# Side-chain replacements in a minibinder against an AbrB/MazE/SpoVT family protein

An isoleucine on the C-terminal helix marked the center of the binding site on the target, an AbrB/MazE/SpoVT family DNA-binding domain-containing protein from Bacillota. Alanines, glycines and charged residues surrounded it along the helix, and neighboring strands completed the site. All structures and outcomes described here came from computation, and none was measured in an assay.

Target sequence: MINPPGKFAAMVKIGEKGQIVIPKEARELLGVGPGDTVLVLCDREQGLAIPSPERTAAIYEAIFGAGRGEEE

Starting binder (81 residues): SEDEEEELLKIGALVREIKKKFKKGGDDPEGRKEIRKLIKKAKKLIKKELKKSDENKIKIALRILKGMLDKVEKKIDELEQ

Predicted complex (target, then binder):
Amino acid sequence: MINPPGKFAAMVKIGEKGQIVIPKEARELLGVGPGDTVLVLCDREQGLAIPSPERTAAIYEAIFGAGRGEEE
Amino acid sequence: SEDEEEELLKIGALVREIKKKFKKGGDDPEGRKEIRKLIKKAKKLIKKELKKSDENKIKIALRILKGMLDKVEKKIDELEQ
Repeated sequence: MINPPGKFAAMVKIGEKGQIVIPKEARELLGVGPGDTVLVLCDREQGLAIPSPERTAAIYEAIFGAGRGEEE
Repeated sequence: SEDEEEELLKIGALVREIKKKFKKGGDDPEGRKEIRKLIKKAKKLIKKELKKSDENKIKIALRILKGMLDKVEKKIDELEQ
């Protein structure tokens, strides 16, 4: 078994429209499924990250709450 | 961790305050002085958290917040030319 418990790695292909299929094992580890919304973070140095649902609310509020400051 | 998330929320709130103050008072030299002080404080907090964190999602969020501060600072610099 290549993956330690609670860990997962796979190669996925980017489709013609920029889409990726999140592997089933990854979806099960995160507890996400069809219709769910995920936060996608990207930075040139750090790469791409999708936080677990438990961590998303704080990260989302920090970033998008900060952005709303000029609307007030 | 919970500690990292709480600090990230605190920094986000400070960036939000900075952007709000810039919209309301960026035309006033005293307002810009206060905003620069807040930007310096926020950047120090971001730098501290970047050294502590080893989680990519936290690091990316911190860098996004720093970018928002850099944008406000650039606008202030342009107003004071």

In the starting model, binder helix 1 ran along the target helix from Arg55 toward Glu72. Binder helix 3 covered that central isoleucine, Ile63, and reached the target's strand residues Leu41 to Gln46. All replacements were made in the binder, and each mutant was built on and compared with the best design so far.

## 1. K23R/K24R/M68F

K23R/K24R/M68F was evaluated for its effect on binding, and the prediction was unfavorable. On binder helix 1, Lys23 had hydrogen-bonded to the backbone of target Glu70 and Lys24 had grazed target Glu72, whereas neither arginine made a lasting contact. On helix 3, Phe68 still met target Ile63 but lost the methionine's contacts with target Ala66 and Gly67. Binder Arg16 also lost its salt bridge to target Glu61. The loss could not be assigned to any one replacement.

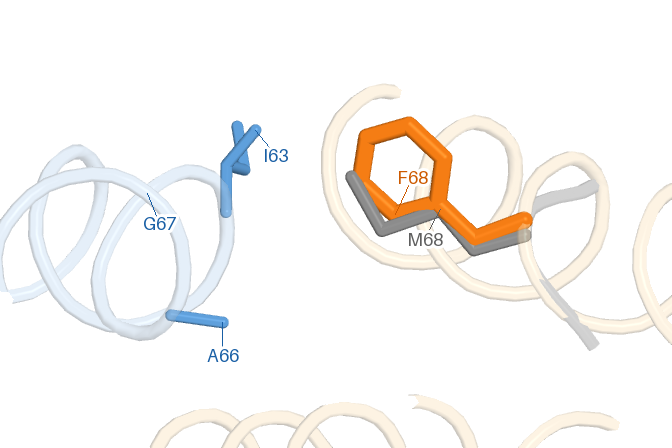
M68F beside target Ile63, Ala66 and Gly67, with the old side chain in gray, the new one in orange and target residues in blue. These views use one predicted model apiece and draw its polar contacts as dashes; the text follows the consensus of the predictions, so the two can differ.

## 2. L8F/R16G/K20Q

For L8F/R16G/K20Q, the computed consequence for complex formation was a large loss, with no reliable placement of the binder. On helix 1, Leu8 had rested against target Ile59 and Ala62, Arg16 had formed salt bridges with target Glu61 and Glu72, and Lys20 had touched target Glu72. Removing positive charge opposite these glutamates may have contributed, as may the added bulk at position 8 or the helix-weakening glycine.

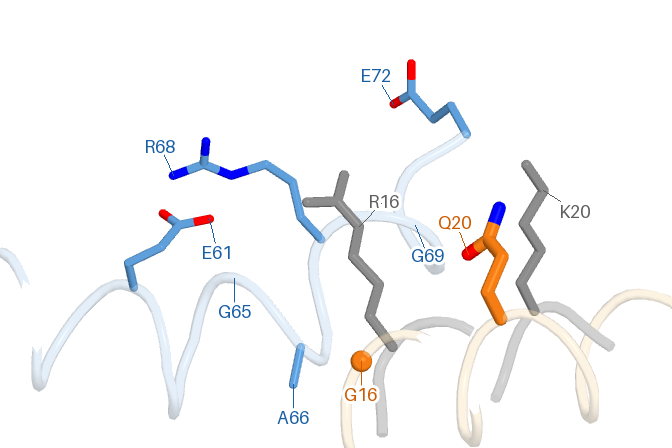
R16G and K20Q shown with target Glu61, Gly65, Ala66, Arg68, Gly69 and Glu72.

## 3. E55S/K57E/A61Q

The E55S/K57E/A61Q mutant was predicted to bind far less tightly than the best design so far, and its bound position was uncertain. Binder Glu55, in a loop, had formed a salt bridge with target Arg55. On helix 3, Lys57 had lain against target Pro51, Arg55 and Ile59, and Ala61 against target Ile63. Placing larger or charged polar groups on this mostly apolar surface was a plausible cause, though the effects were not separated.

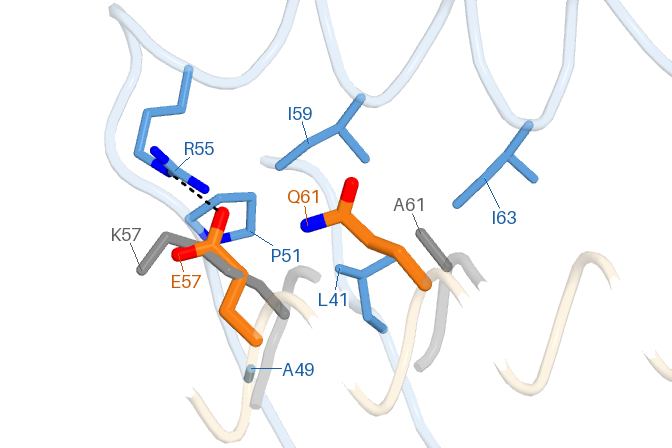
K57E and A61Q shown with target Leu41, Ala49, Pro51, Arg55, Ile59 and Ile63.

## 4. M68F

Evaluated alone, M68F had an unfavorable predicted effect on binding. This time the phenylalanine retained the methionine's contacts with target Ile63, Ala66 and Gly67. Binder Lys19 even gained a hydrogen bond to the backbone of target Gly67, and binder Lys75 a salt bridge to target Glu70. The contacts therefore did not explain the result, although a rigid ring may have fitted less well than a flexible chain.

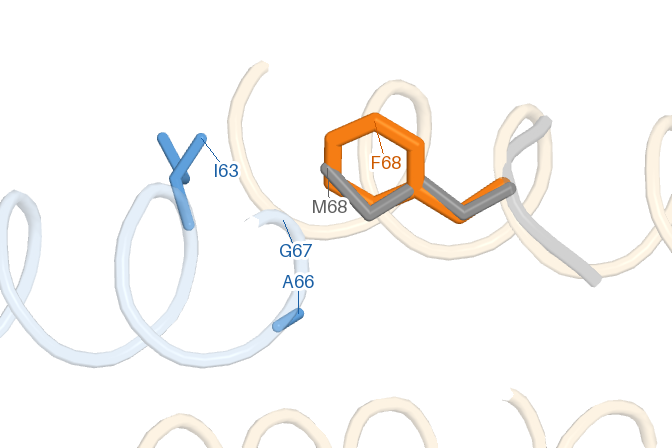
M68F shown with target Ile63, Ala66 and Gly67.

## 5. R16E/K20R/K24R

R16E/K20R/K24R brought a predicted loss in complex formation. Binder Glu16 still touched target Gly65 and Ala66, but the salt bridges to target Glu61 and Glu72 were gone. Binder Arg20 exchanged its contact with target Glu72 for a main-chain hydrogen bond to target Gly69, and binder Arg24 had no stable partner. Charge reversal near the target's glutamates was the likeliest explanation, though it was not tested alone.

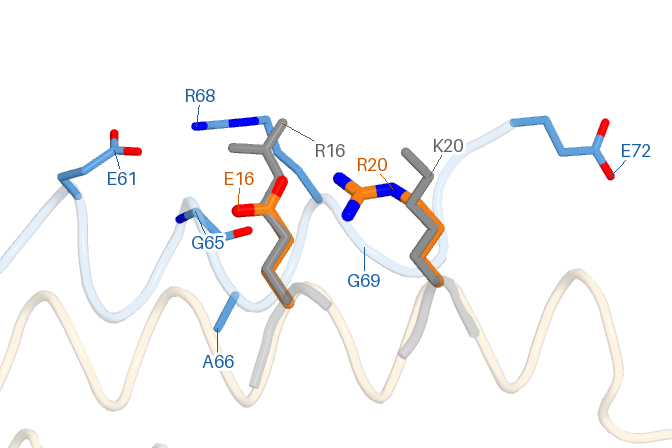
R16E and K20R shown with target Glu61, Gly65, Ala66, Arg68, Gly69 and Glu72.

## 6. E78V

The E78V mutant was expected to bind about as tightly as the best design so far and was not retained. Neither glutamate nor valine at this position, near the end of helix 3, made a persistent contact with the target, which probably explained the tolerance.

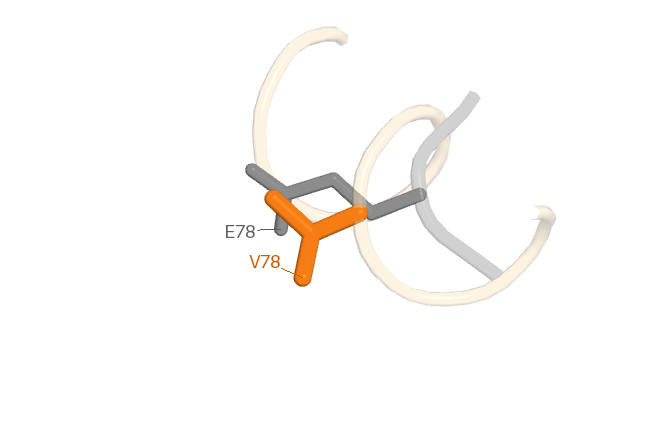
E78V on the binder, with no target residue close enough to be drawn.

## 7. R16N

The prediction for R16N was unfavorable for binding. The asparagine touched target Ala66 and hydrogen-bonded to the backbone of target Gly69, but it could not reproduce the salt bridges to target Glu61 and Glu72. Binder Lys20 also lost contact with target Glu72. This single replacement suggested that arginine's reach and charge were worth more than the new hydrogen bond.

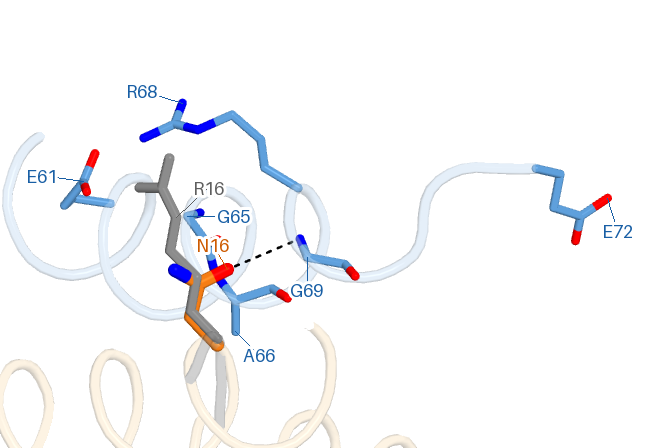
R16N shown with target Glu61, Gly65, Ala66, Arg68, Gly69 and Glu72.

## 8. G12A

The modelled consequence of G12A for complex formation was a loss, and the binder could not be placed with confidence. Gly12, on helix 1, had only brushed target Ala62 and Ala66. Alanine usually stabilizes a helix relative to glycine, so the result suggested that the binder and target helices approached too closely here to admit even a methyl group.

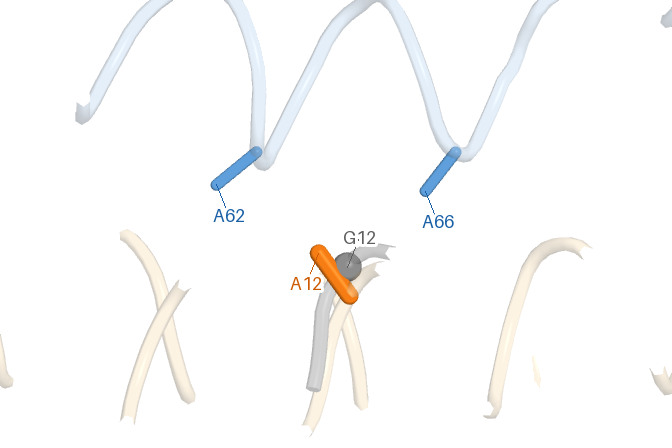
G12A shown with target Ala62 and Ala66.

## 9. L65F

The L65F mutant was predicted to bind less tightly than the best design so far. Leu65, on helix 3, had lightly touched target Ala62, Ile63 and Ala66, and phenylalanine pressed more fully against them. However, binder Leu8 lost target Ile59 and Ala62, and binder Arg16 lost its salt bridge to target Glu61. The ring may have gained its contacts by displacing helix 1.

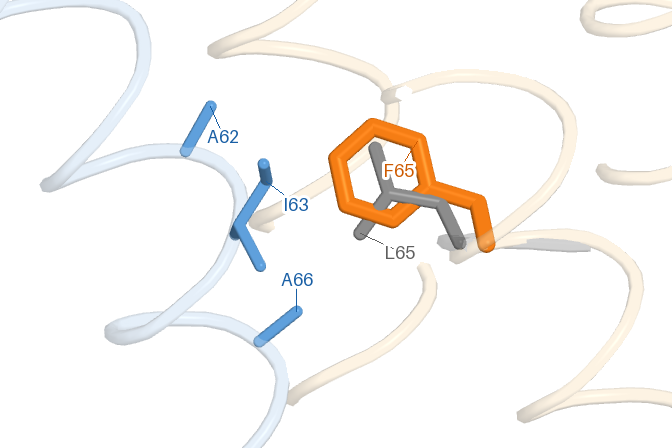
L65F shown with target Ala62, Ile63 and Ala66.

## 10. M68I

M68I was assessed for its effect on binding, with an unfavorable computed result. Where methionine had lain against target Ile63, Ala66 and Gly67, isoleucine only skimmed Ile63 and Ala66. Binder Arg16 gained a hydrogen bond to the backbone of target Gly65, but it and binder Lys20 both lost target Glu72. Together with M68F, this suggested that the position favored a long, flexible, unbranched side chain.

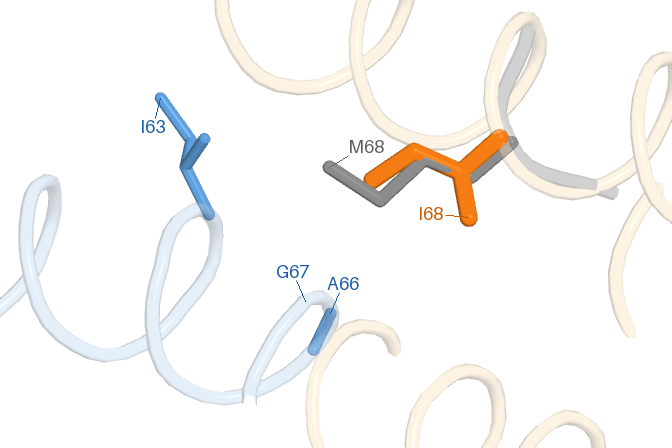
M68I shown with target Ile63, Ala66 and Gly67.

## 11. K23R/N56L/K57A

For K23R/N56L/K57A, the computed consequence for complex formation was a large gain, and this mutant became the best design so far. Binder Arg23 kept the lysine's hydrogen bond to the backbone of target Glu70 and added another to that of target Glu72. At the start of helix 3, Leu56 kept the asparagine's contact with target Gln46 and also reached target Ala49. Binder Ala57 still touched target Pro51, giving up the lysine's contacts with target Arg55 and Ile59 along with its positive charge near that arginine.

Better apolar packing, relief of repulsion and the added hydrogen bond may all have helped, apparently outweighing losses such as the salt bridge from binder Arg63 to target Asp43. No replacement could be credited alone, and Arg23 had made no lasting contact in mutant 1.

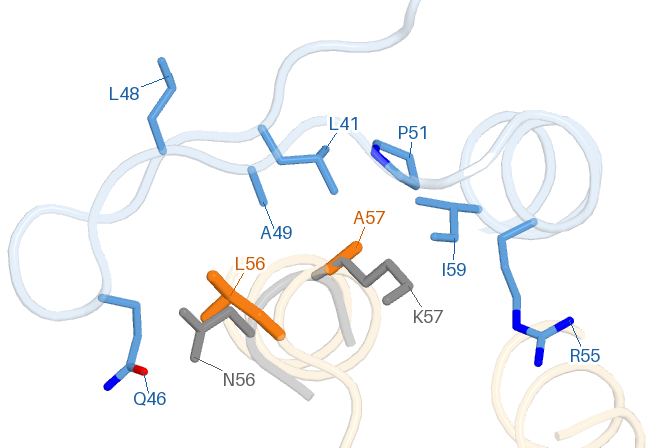
K57A and N56L shown with target Leu41, Gln46, Leu48, Ala49, Pro51, Arg55 and Ile59.

## 12. E5I

The E5I mutant was predicted to bind about as tightly as the best design so far and was not carried forward. Near the start of helix 1, isoleucine preserved the glutamate's packing against target Arg55 and Ala58 but gave up the salt bridge to that arginine. Binder Arg23 also lost its hydrogen bond to target Glu70. The salt bridge appeared dispensable, perhaps because binder Glu55 paired with the same arginine.

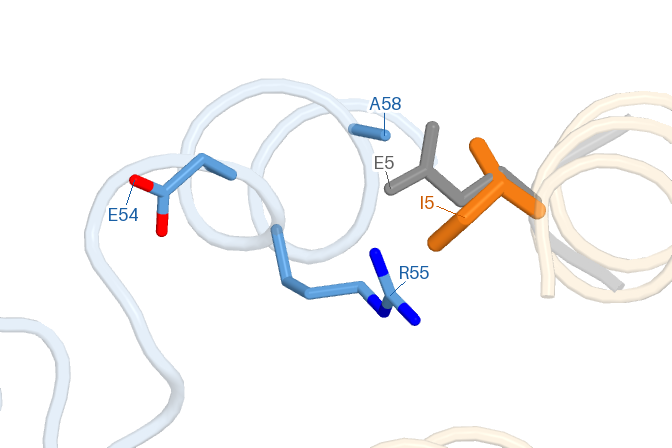
E5I shown with target Glu54, Arg55 and Ala58.

## 13. V15I/K24R/L65E

V15I/K24R/L65E was evaluated for binding, and the prediction was unfavorable. Binder Ile15 touched target Ala66 as valine had, and binder Arg24 again found no stable partner. Binder Glu65 kept only a slight contact with target Ala62, while binder Arg16 came away from target Gly65 and Ala66. A carboxylate facing this apolar patch was a plausible liability, but the extra bulk at position 15 could also have contributed.

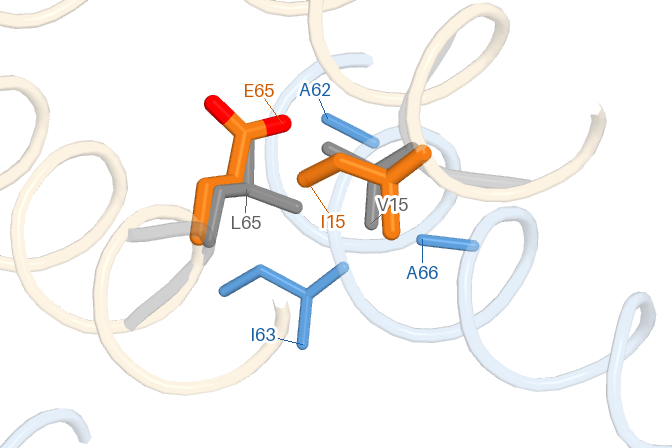
V15I and L65E shown with target Ala62, Ile63 and Ala66.

## 14. L9I/I60R/A61E

L9I/I60R/A61E caused a large predicted loss in complex formation and left no dependable bound arrangement. Binder Leu9 had rested on target Ala58 and Glu61. On helix 3, Ile60 had covered target Leu41, Asp43 and Gln46, and Ala61 had met target Ile63. Burying charge at these helix 3 positions was probably costly. As in mutant 3, a larger polar residue at position 61 accompanied the loss without being isolated as its cause.

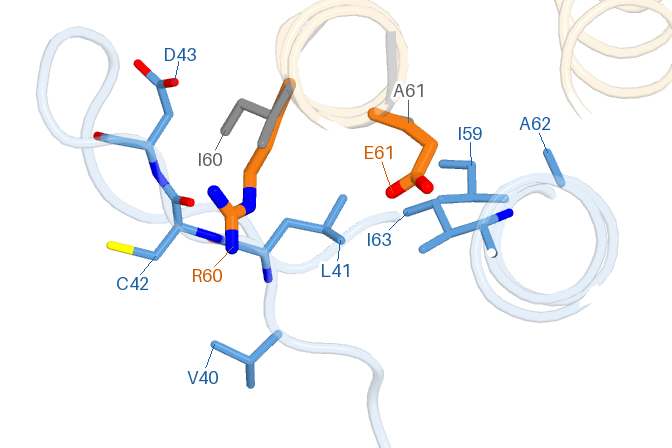
I60R and A61E, laid onto the earlier design's pose, near target Leu41, Asp43, Ile59, Ala62 and Ile63.

## 15. L8V

The L8V mutant had about the same predicted affinity as the best design so far and was not kept. The shorter valine lost target Ile59 but still met target Ala62, against which binder Leu65 now also settled. This compensation may have allowed the modest trimming.

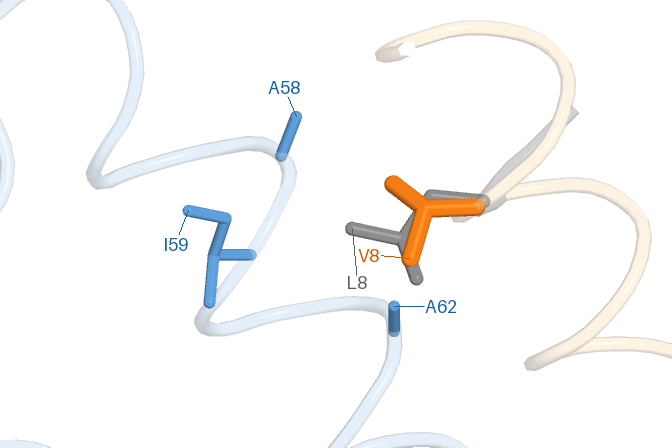
L8V shown with target Ala58, Ile59 and Ala62.

## 16. L8A/R23A/E55K

The computed effect of L8A/R23A/E55K on binding was unfavorable. Binder Ala8 lost target Ile59 and only grazed target Ala62. Binder Ala23 lacked the arginine's hydrogen bonds to the backbone of target Glu70 and Glu72. Binder Lys55 turned a salt bridge with target Arg55 into a meeting of like charges. Each replacement offered a possible explanation, and their shares were unresolved.

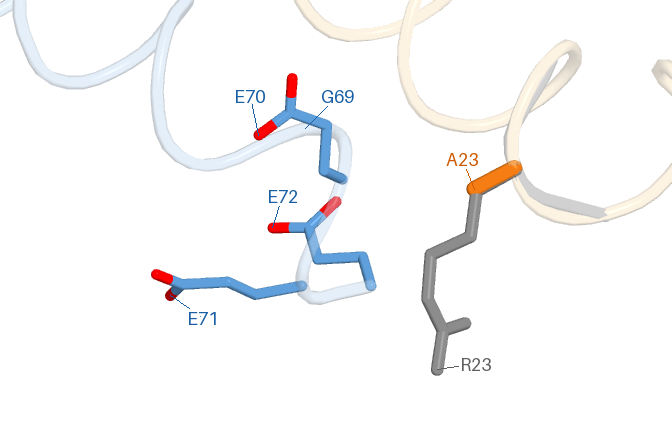
R23A shown with target Gly69, Glu70, Glu71 and Glu72.

## 17. E5I/R16K/K20V

For E5I/R16K/K20V, the predicted consequence for complex formation was a loss. Binder Ile5 again gave up the salt bridge to target Arg55. Binder Lys16 stayed against target Gly65 and Ala66 but formed no salt bridge with target Glu72. Binder Val20 touched target Gly69, losing the main-chain hydrogen bond to it and the contact with target Glu72, and binder Arg23 lost its hydrogen bonds to the target backbone. Because E5I alone had been neutral, the loss more likely arose from positions 16 and 20.

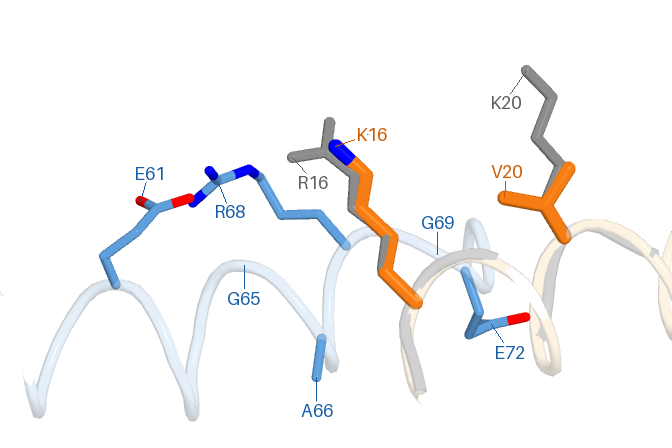
R16K and K20V shown with target Glu61, Gly65, Ala66, Arg68, Gly69 and Glu72.

## 18. K19L

The K19L mutant was predicted to bind more tightly than the best design so far and was carried forward. On helix 1, leucine lay against target Gly69 and Glu70 just as lysine had, so the contacts alone did not account for the gain. The lysine's initial salt bridge to target Glu70 was already absent in the parent design, and an apolar side chain may have covered this surface at a lower cost in desolvation.

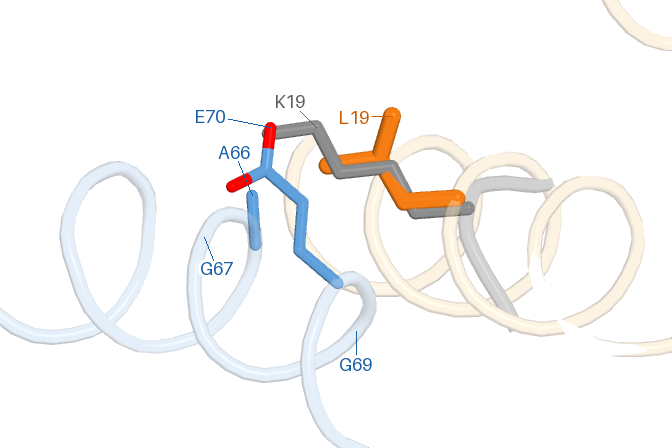
K19L shown with target Ala66, Gly67, Gly69 and Glu70.

## The final design and the preferences of the site

The best design overall carried K19L/K23R/N56L/K57A. Its interface was modelled with confidence, and it was predicted to bind far more tightly than the starting binder.

Final sequence: SEDEEEELLKIGALVREILKKFRKGGDDPEGRKEIRKLIKKAKKLIKKELKKSDELAIKIALRILKGMLDKVEKKIDELEQ

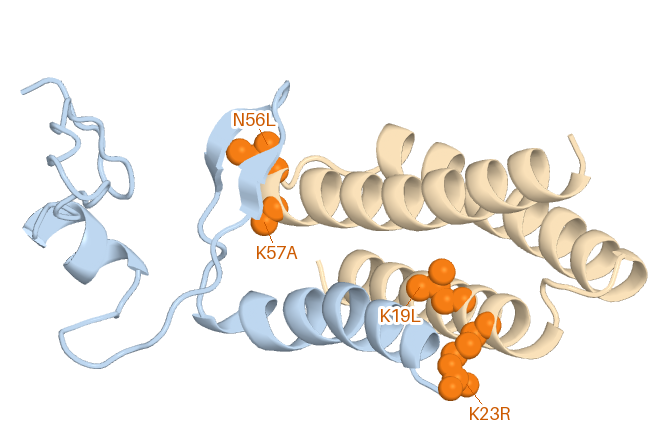
The final complex, with the target in pale blue, the binder in pale orange and the side chains that differ from the start as orange spheres.

The predictions favored a close, apolar fit around target Ile59, Ala62, Ile63 and Ala66. On the binder, this meant glycine at position 12, leucine or valine at 8, leucine at 65 and methionine at 68. Binder Ile60 covered the target's strand residues, and binder Ala61 and Ile64 met target Ile63, although none of these was varied alone. Near target Ala49, Pro51 and Arg55, the favored combination had leucine at binder position 56 and alanine at 57.

At the target's acidic C-terminus, the predictions favored arginine at binder position 16 and leucine at 19. Binder Lys20 and Arg23 also held this segment, though they were tested only in combinations. Binder positions 5 and 78 each tolerated an apolar replacement.

The predictions argued against added bulk at binder position 12, phenylalanine at 65 or 68, isoleucine at 68 and loss of the arginine at 16. With less certainty, they also disfavored charged or large polar side chains at binder positions 60, 61 and 65, and positive charge facing target Arg55.